# Designing a minibinder against RecX

A tyrosine flanked by arginines marks one side of this site on RecX, a regulatory protein from Gammaproteobacteria. The other side is a helix mixing greasy and polar side chains.

The target sequence is: MTIRVAAMNLLARREYSMKELVSRLVNKFPKEEVMETLEQLKNENLQSDLRYAEMRVRVRSKAGYGSLFIENELVSAGLDAELVSSVIRSSDLDWVHLAAIQKQKKVFKDDAHLRRYLYRKGFENSVIQKVIKGE

The starting design, a helical minibinder of 90 residues, is: MSKLDKLVDEYVERAKEIHKAGGSIEEQVQAMQDFQDALFKLADEDDSISEDDVFEAIDKGRNKNVKMQKENEVDIEALALGIEKKGREN

Co-folded model of the target and the binder:
Amino acid sequence: MTIRVAAMNLLARREYSMKELVSRLVNKFPKEEVMETLEQLKNENLQSDLRYAEMRVRVRSKAGYGSLFIENELVSAGLDAELVSSVIRSSDLDWVHLAAIQKQKKVFKDDAHLRRYLYRKGFENSVIQKVIKGE
Amino acid sequence: MSKLDKLVDEYVERAKEIHKAGGSIEEQVQAMQDFQDALFKLADEDDSISEDDVFEAIDKGRNKNVKMQKENEVDIEALALGIEKKGREN
């Protein structure tokens, strides 16, 4: 099995960041050949960090995670921080509404319990404050 | 160095180690979750530490991690160019 075939088999299943795709292939193939092949796939637009980021924003926001969680995940996936900020901003998601949905899914002991939960989900403080106020 | 600053530094170092080892995105997410849990536990045990102090520490850790990841980014294009130069013959 060639590096290109192995990479295309992964990409046929979902989007991958360049970093994750490298990590999966260097276990089986020489690093220099992996990097050369993956650069070719990036240039052919078969691998795209942009499409990966857009997919993660969609998946995580629907799962109830805030923008700061998604930012940390995408930066950890090796994406450029400016690209990450741009993708999150351009998504035009209503973070206050998304956080309010999380508030309604559970019973919280008090505002402190709710605040800790929403912070753990990665919502910004300004978003959390609006949810606590009922806005 | 405050107890909060110690936890921030430990998180950033753990995140750096995970990054350099080629660790998974899940490992990075878990490191942040563990960091948050440790900060809230510290605040529960120490009345001098407010929730706002914890939130500031979380933000500090996140920002330092973003900077660390940017500074340690792999340059795939430079490696590809180096391989191309070696392939010449005739």

Every structure and every effect on binding described here comes from computation, not measurement. Each variant is made from, and compared with, the best design so far, called the baseline. Mutations are always in the binder, whose second and third helices form most of the interface.

## 1. Positions 29 and 37

This variant puts glutamate in place of Val29 and glutamine in place of Asp37, both in the second helix. Val29 rests against the target's Phe69 and Glu73, while Asp37 forms a salt bridge with its Arg120.

Predicted affinity decreases sharply, and both mutations are dropped. The calculation finds no reliable binding arrangement. Placing an acid beside the target's Glu73 and removing Arg120's charged partner could each be responsible.

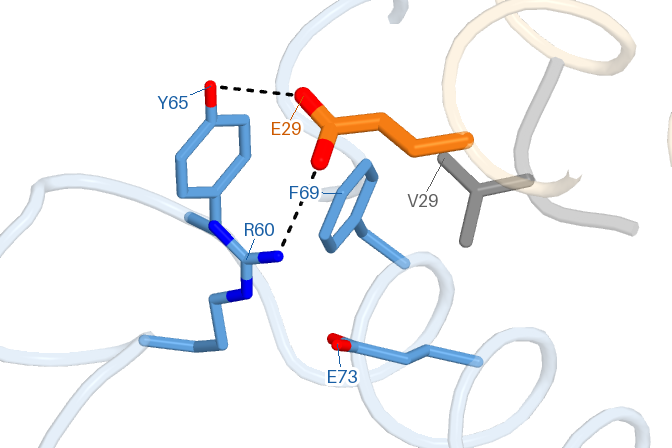
Glutamate in place of Val29 near the target's Phe69 and Glu73, with the old side chain gray, the new one orange and target residues blue. Only one of the repeated predictions is pictured each time, with dashes for its possible hydrogen bonds; the discussion ignores those that don't recur across predictions.

## 2. Position 22

Threonine goes in place of Gly22, a loop residue that only grazes the target's Ser23.

The prediction hardly moves, so glycine stays. Thr22 makes no lasting contact, suggesting that this spot is peripheral.

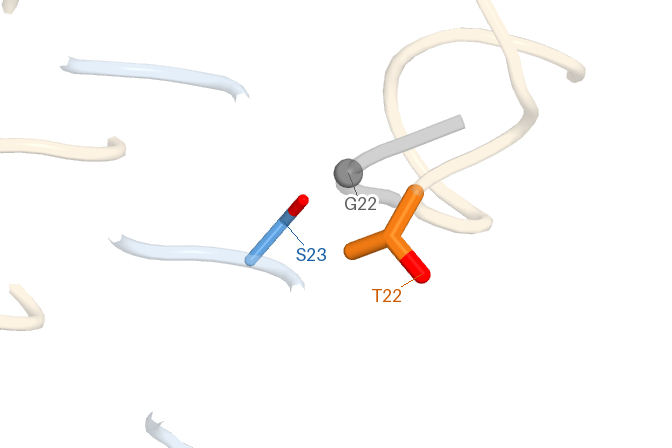
Threonine in place of Gly22, with the target's Ser23.

## 3. Position 77

Here the mutation is tyrosine in place of Glu77, a third-helix residue near the like charge of the target's Glu39.

The modelled interface is about as good as before, and the baseline stands. Tyr77 lies against Glu39 and hydrogen bonds appear elsewhere, but the binder's Gln33 loses contacts with the target's Arg120. These changes may cancel, or the repulsion may have cost little.

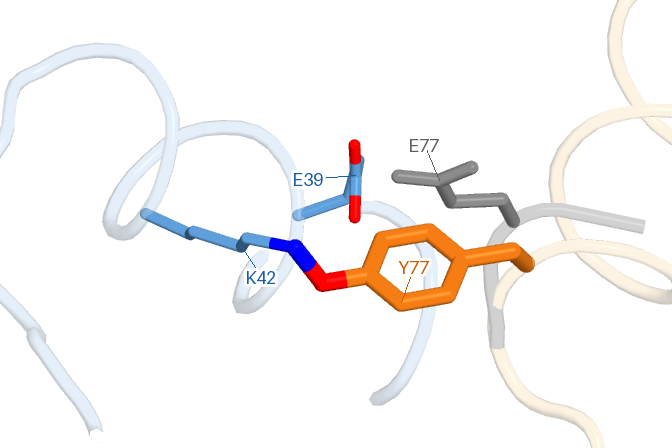
Tyrosine in place of Glu77, with the target's Glu39 and Lys42.

## 4. Position 44

Leucine in place of Asp44 alters a second-helix residue that forms a salt bridge with the target's Arg116.

The calculation disfavors it, and aspartate is kept. Leu44 scarcely reaches Arg116. Although similar in shape to aspartate, leucine cannot balance a positive charge, which probably explains the loss.

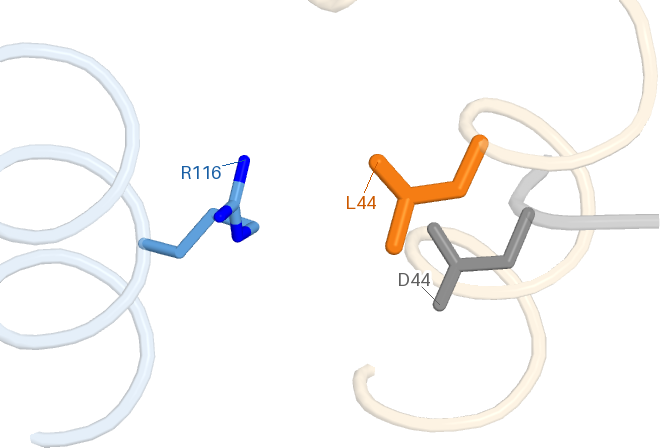
Leucine in place of Asp44, with the target's Arg116.

## 5. Position 65

Phenylalanine goes in place of Asn65, which hydrogen-bonds from the third helix to the target's Asn72.

Predicted affinity increases, and this variant becomes the baseline. Phe65 covers the target's Val75 and Ser76. The binder's Met32 now meets Asn72, and its Gln69 hydrogen-bonds to the backbone of Val75, though hydrogen bonds to the target's Lys19 and Arg120 disappear. Burying surface under a ring seems worth more here than an exposed hydrogen bond, which must compete with water.

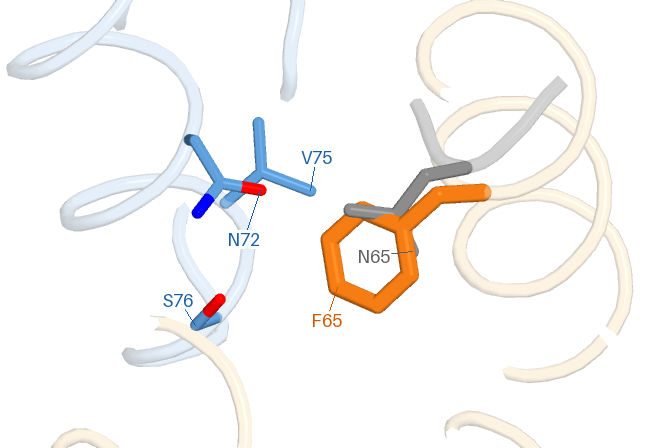
Phenylalanine in place of Asn65, with the target's Asn72, Val75 and Ser76.

## 6. Positions 62 and 65

Tyrosine in place of Arg62 accompanies asparagine in place of Phe65. In the baseline, Arg62 leans on the target's Leu68, and Phe65 on its Val75 and Ser76.

The pair comes out far behind in the prediction and is discarded. The binder shifts, Tyr62 meets the target's Asn72, and Asn65 only brushes Ser76. Giving up the ring at 65 likely hurts, as variant 5 suggests, but Tyr62 may add to the damage.

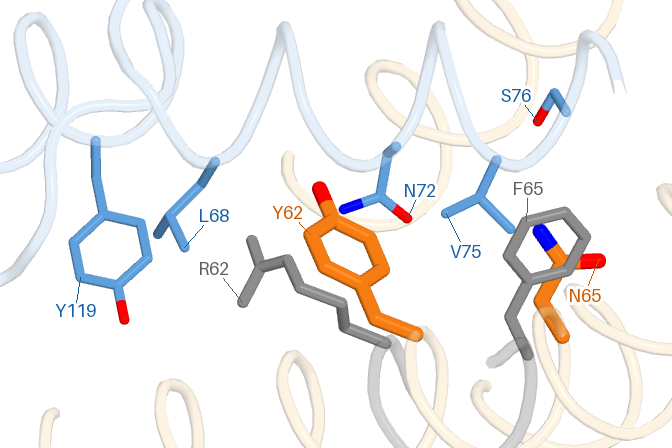
Tyrosine in place of Arg62 and asparagine in place of Phe65, with the target's Leu68, Asn72, Val75 and Ser76.

## 7. Positions 51 and 59

The third helix receives proline in place of Glu51 and glycine in place of Asp59. Glu51 forms a salt bridge with the target's Arg116, while Asp59 just reaches its Tyr119.

The modelled interface deteriorates, so neither is kept. Both new residues lack stable target contacts. The missing salt bridge is a plausible cause, though proline and glycine can also destabilize helices.

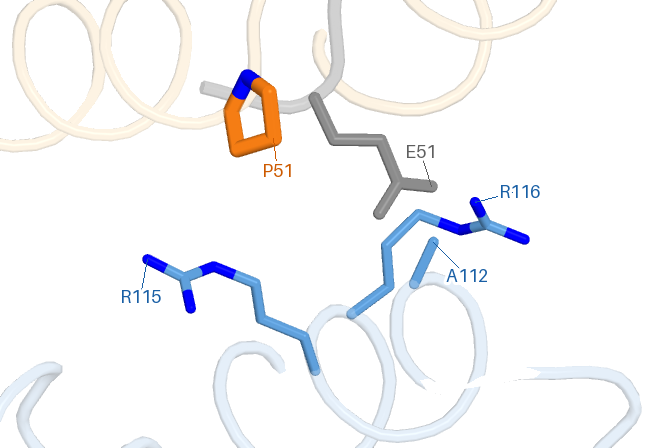
Proline in place of Glu51, with the target's Ala112, Arg115 and Arg116.

## 8. Positions 33 and 73

This variant has methionine in place of Gln33 and glycine in place of the binder's Glu73. Gln33 lightly touches the target's Phe69 and Arg120, and Glu73 sits near its similarly charged Asp80.

Predicted affinity is essentially unchanged, as is the baseline. Met33 nestles against Phe69 and Arg120, while Gly73 has no regular partner. Any benefit from better packing and less repulsion may be offset by glycine's flexibility.

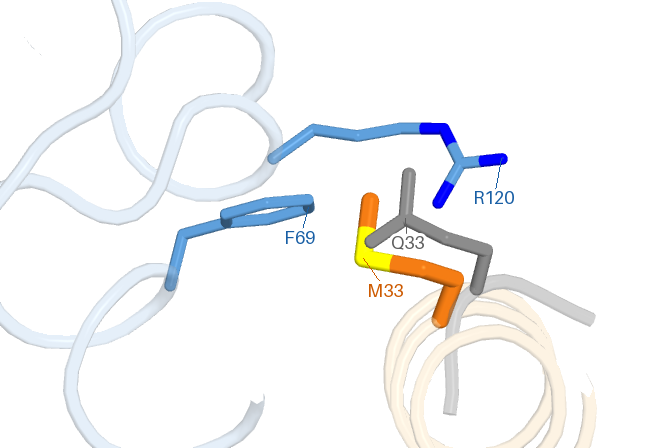
Methionine in place of Gln33, with the target's Phe69 and Arg120.

## 9. Positions 40 and 62

Glutamine in place of Phe40 is paired with isoleucine in place of Arg62. Phe40 lies along the target's Arg116, and Arg62 against its Leu68.

The calculation strongly disfavors the pair, which is dropped. No trustworthy complex emerges, perhaps because packing is disturbed on both sides of the site at once.

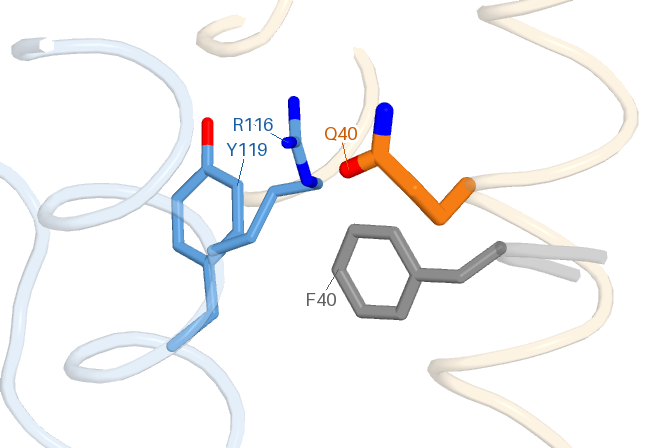
Glutamine in place of Phe40, with the target's Arg116 and Tyr119.

## 10. Position 36

Histidine goes in place of Gln36, a second-helix residue skimming the target's Tyr119 and Arg120.

The variant comes out behind in the prediction, and glutamine remains. His36 only skims Tyr119, while new contacts form elsewhere, including a salt bridge from the binder's Arg62 to the target's Glu71. The contacts do not explain the decline.

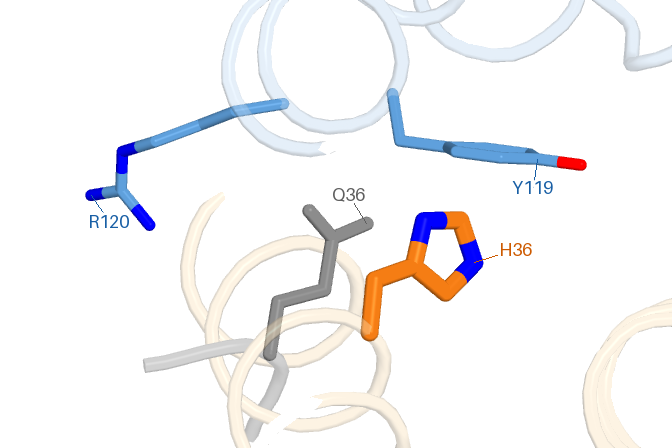
Histidine in place of Gln36, with the target's Tyr119 and Arg120.

## 11. Positions 59 and 62

The mutations are serine in place of Asp59, at the fringe of the target's Tyr119, and leucine in place of Arg62, which rests on its Leu68.

Predicted affinity decreases, and the baseline holds. Ser59 has no consistent contact, and Leu62 meets the target's Asn72 instead of Leu68. Arginine's long chain may reach Leu68 better than the replacements tried, but position 62 never changes alone.

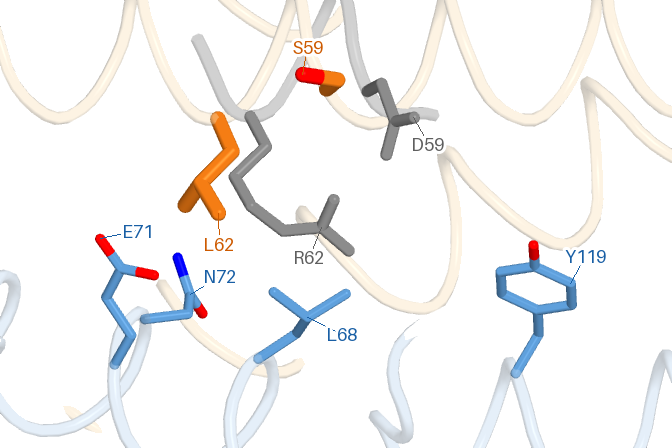
Leucine in place of Arg62 and serine in place of Asp59, with the target's Leu68, Glu71, Asn72 and Tyr119.

## 12. Position 40

Glutamine in place of Phe40, the ring against the target's Arg116, now appears alone.

The modelled interface deteriorates, so phenylalanine stays. Gln40 makes only glancing contact with Arg116 and Tyr119, and the binder's Glu51 loses its salt bridge to Arg116. An aromatic face probably supports that arginine better than an amide does. The larger drop in variant 9 suggests that Ile62 carries its own cost.

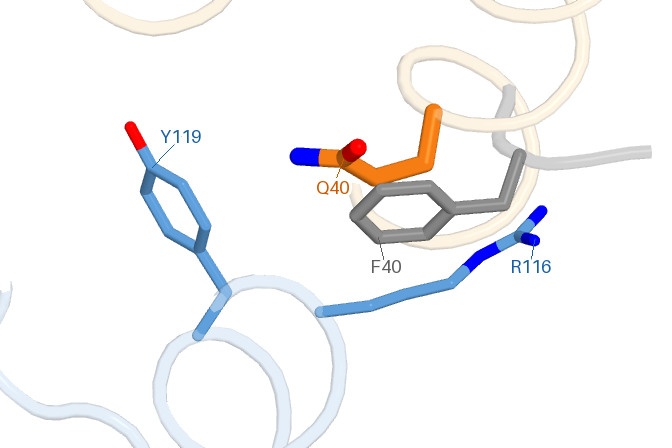
Glutamine in place of Phe40, with the target's Arg116 and Tyr119.

## 13. Positions 25 and 55

Threonine goes in place of Ile25, and arginine in place of Phe55. From the second helix, Ile25 touches the target's Ser76 and Ala77; from the third, Phe55 touches its Arg115 and Tyr119.

The pair comes out ahead in the prediction and becomes the baseline. Thr25 keeps its neighbors and adds the target's Glu73. Arg55 hydrogen-bonds to Tyr119 and lies against both it and the target's Asn125, although the Glu51 bridge to Arg116 is lost. A smaller, more polar residue at 25 may suit its partly polar surroundings, but either mutation could supply the gain.

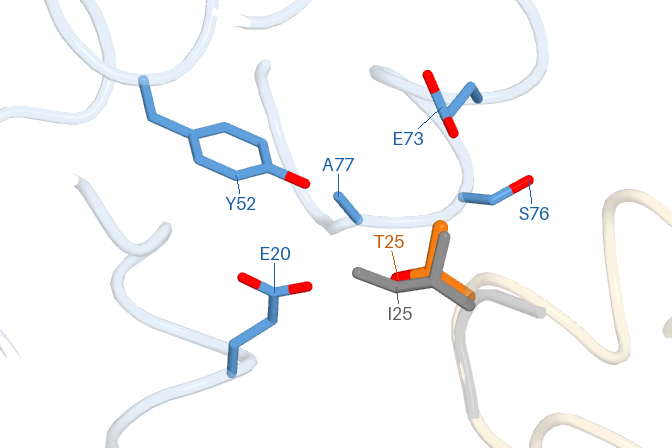
Threonine in place of Ile25, with the target's Glu73, Ser76 and Ala77.

## 14. Positions 55 and 76

Phenylalanine in place of Arg55 comes with leucine in place of Ile76. Arg55 engages the target's Tyr119 and Asn125, while Ile76 now has no persistent contact.

The calculation shows no real preference, so the baseline is retained. Phe55 returns to the target's Arg115 and Tyr119, the Glu51 bridge to Arg116 re-forms, and Leu76 remains unengaged. This hints that Thr25 accounts for the gain in variant 13.

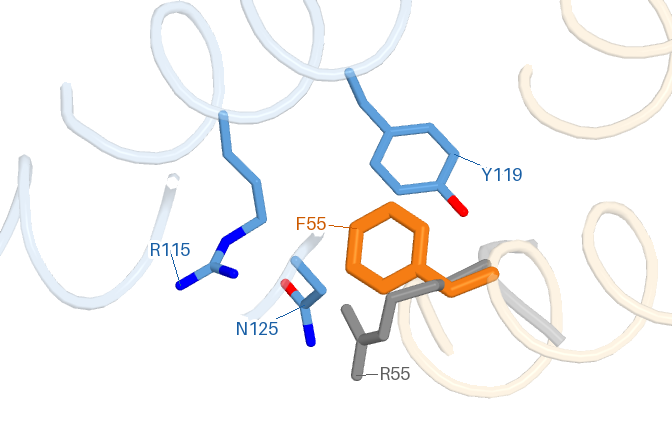
Phenylalanine in place of Arg55, with the target's Arg115, Tyr119 and Asn125.

## 15. Positions 55 and 81

Phenylalanine in place of Arg55, the partner of the target's Tyr119 and Asn125, is combined with aspartate in place of Leu81, which has no settled contact.

Predicted affinity stays level, and neither mutation is adopted. Phe55 again covers Arg115 and Tyr119, and Asp81 forms a salt bridge with the target's Lys31. That outlying bridge apparently adds little, and position 55 seems to accept either side chain.

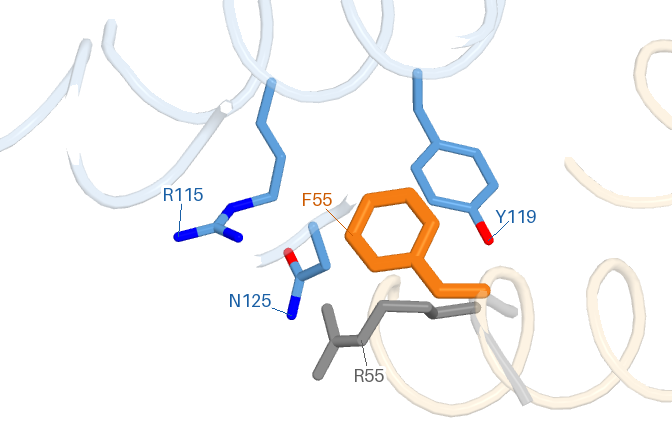
Phenylalanine in place of Arg55, with the target's Arg115, Tyr119 and Asn125.

## 16. Positions 55 and 59

This variant has glutamine in place of Arg55 and histidine in place of Asp59. Arg55 contacts the target's Tyr119 and Asn125, whereas Asp59 has no steady partner.

The pair is disfavored by the calculation and set aside. Gln55 touches the same residues without the hydrogen bond, and His59 stays unengaged. Since phenylalanine manages without that bond, glutamine's smaller surface may be the problem. Losing Asp59 could also matter, as every variant that replaces it falls behind.

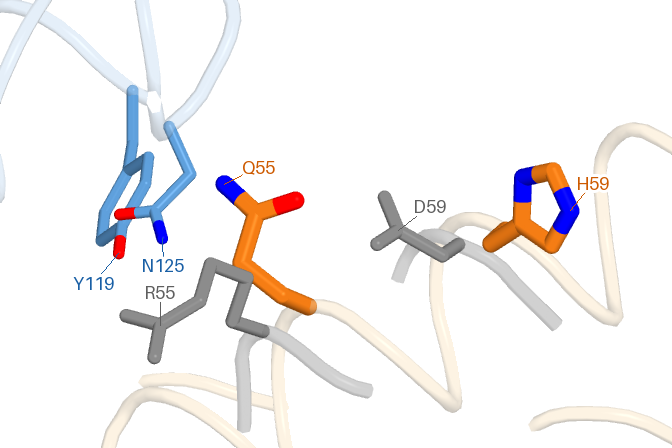
Glutamine in place of Arg55 and histidine in place of Asp59, with the target's Tyr119 and Asn125.

## What RecX asks of a binder

The best design is variant 13, carrying Thr25, Arg55 and Phe65. Its interface is confidently modelled and comes out far ahead of the start in the prediction.

Its sequence is: MSKLDKLVDEYVERAKEIHKAGGSTEEQVQAMQDFQDALFKLADEDDSISEDDVREAIDKGRNKFVKMQKENEVDIEALALGIEKKGREN

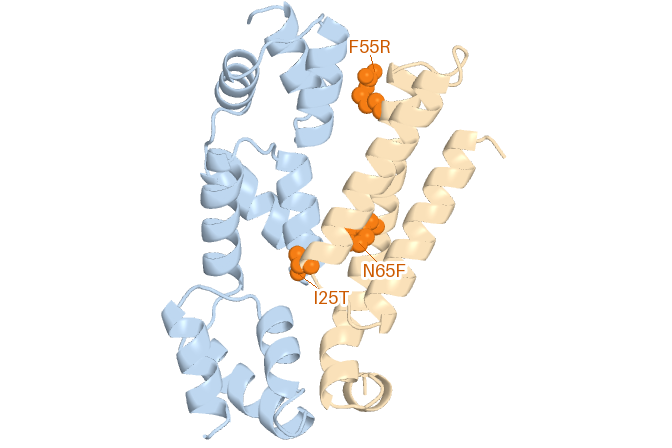
The final complex, with the target pale blue, the binder pale orange and side chains that differ from the start as orange spheres.

Around the target's arginines, the predictions favor acids alongside broad packing surfaces. Single mutations support the binder's Asp44 and Phe40, both facing Arg116. Evidence for Asp37 against Arg120 and Glu51 near Arg115 and Arg116 comes only from paired changes. Against the target's Tyr119, binder position 55 appears to suit a large side chain, either arginine or phenylalanine.

Across the site, the clearest predicted gain is an aromatic ring at binder position 65, over the target's Val75 and Ser76. More tentatively, the predictions favor small, polar Thr25 by the target's Ser76 and Ala77, nonpolar Val29 by its Phe69, and long Arg62 by its Leu68.

The calculations argue against removing the acids facing the arginines, trading the rings at binder positions 40 and 65 for amides, or putting histidine at 36. They suggest caution with Asp59, and show little reward for adjusting outlying charges.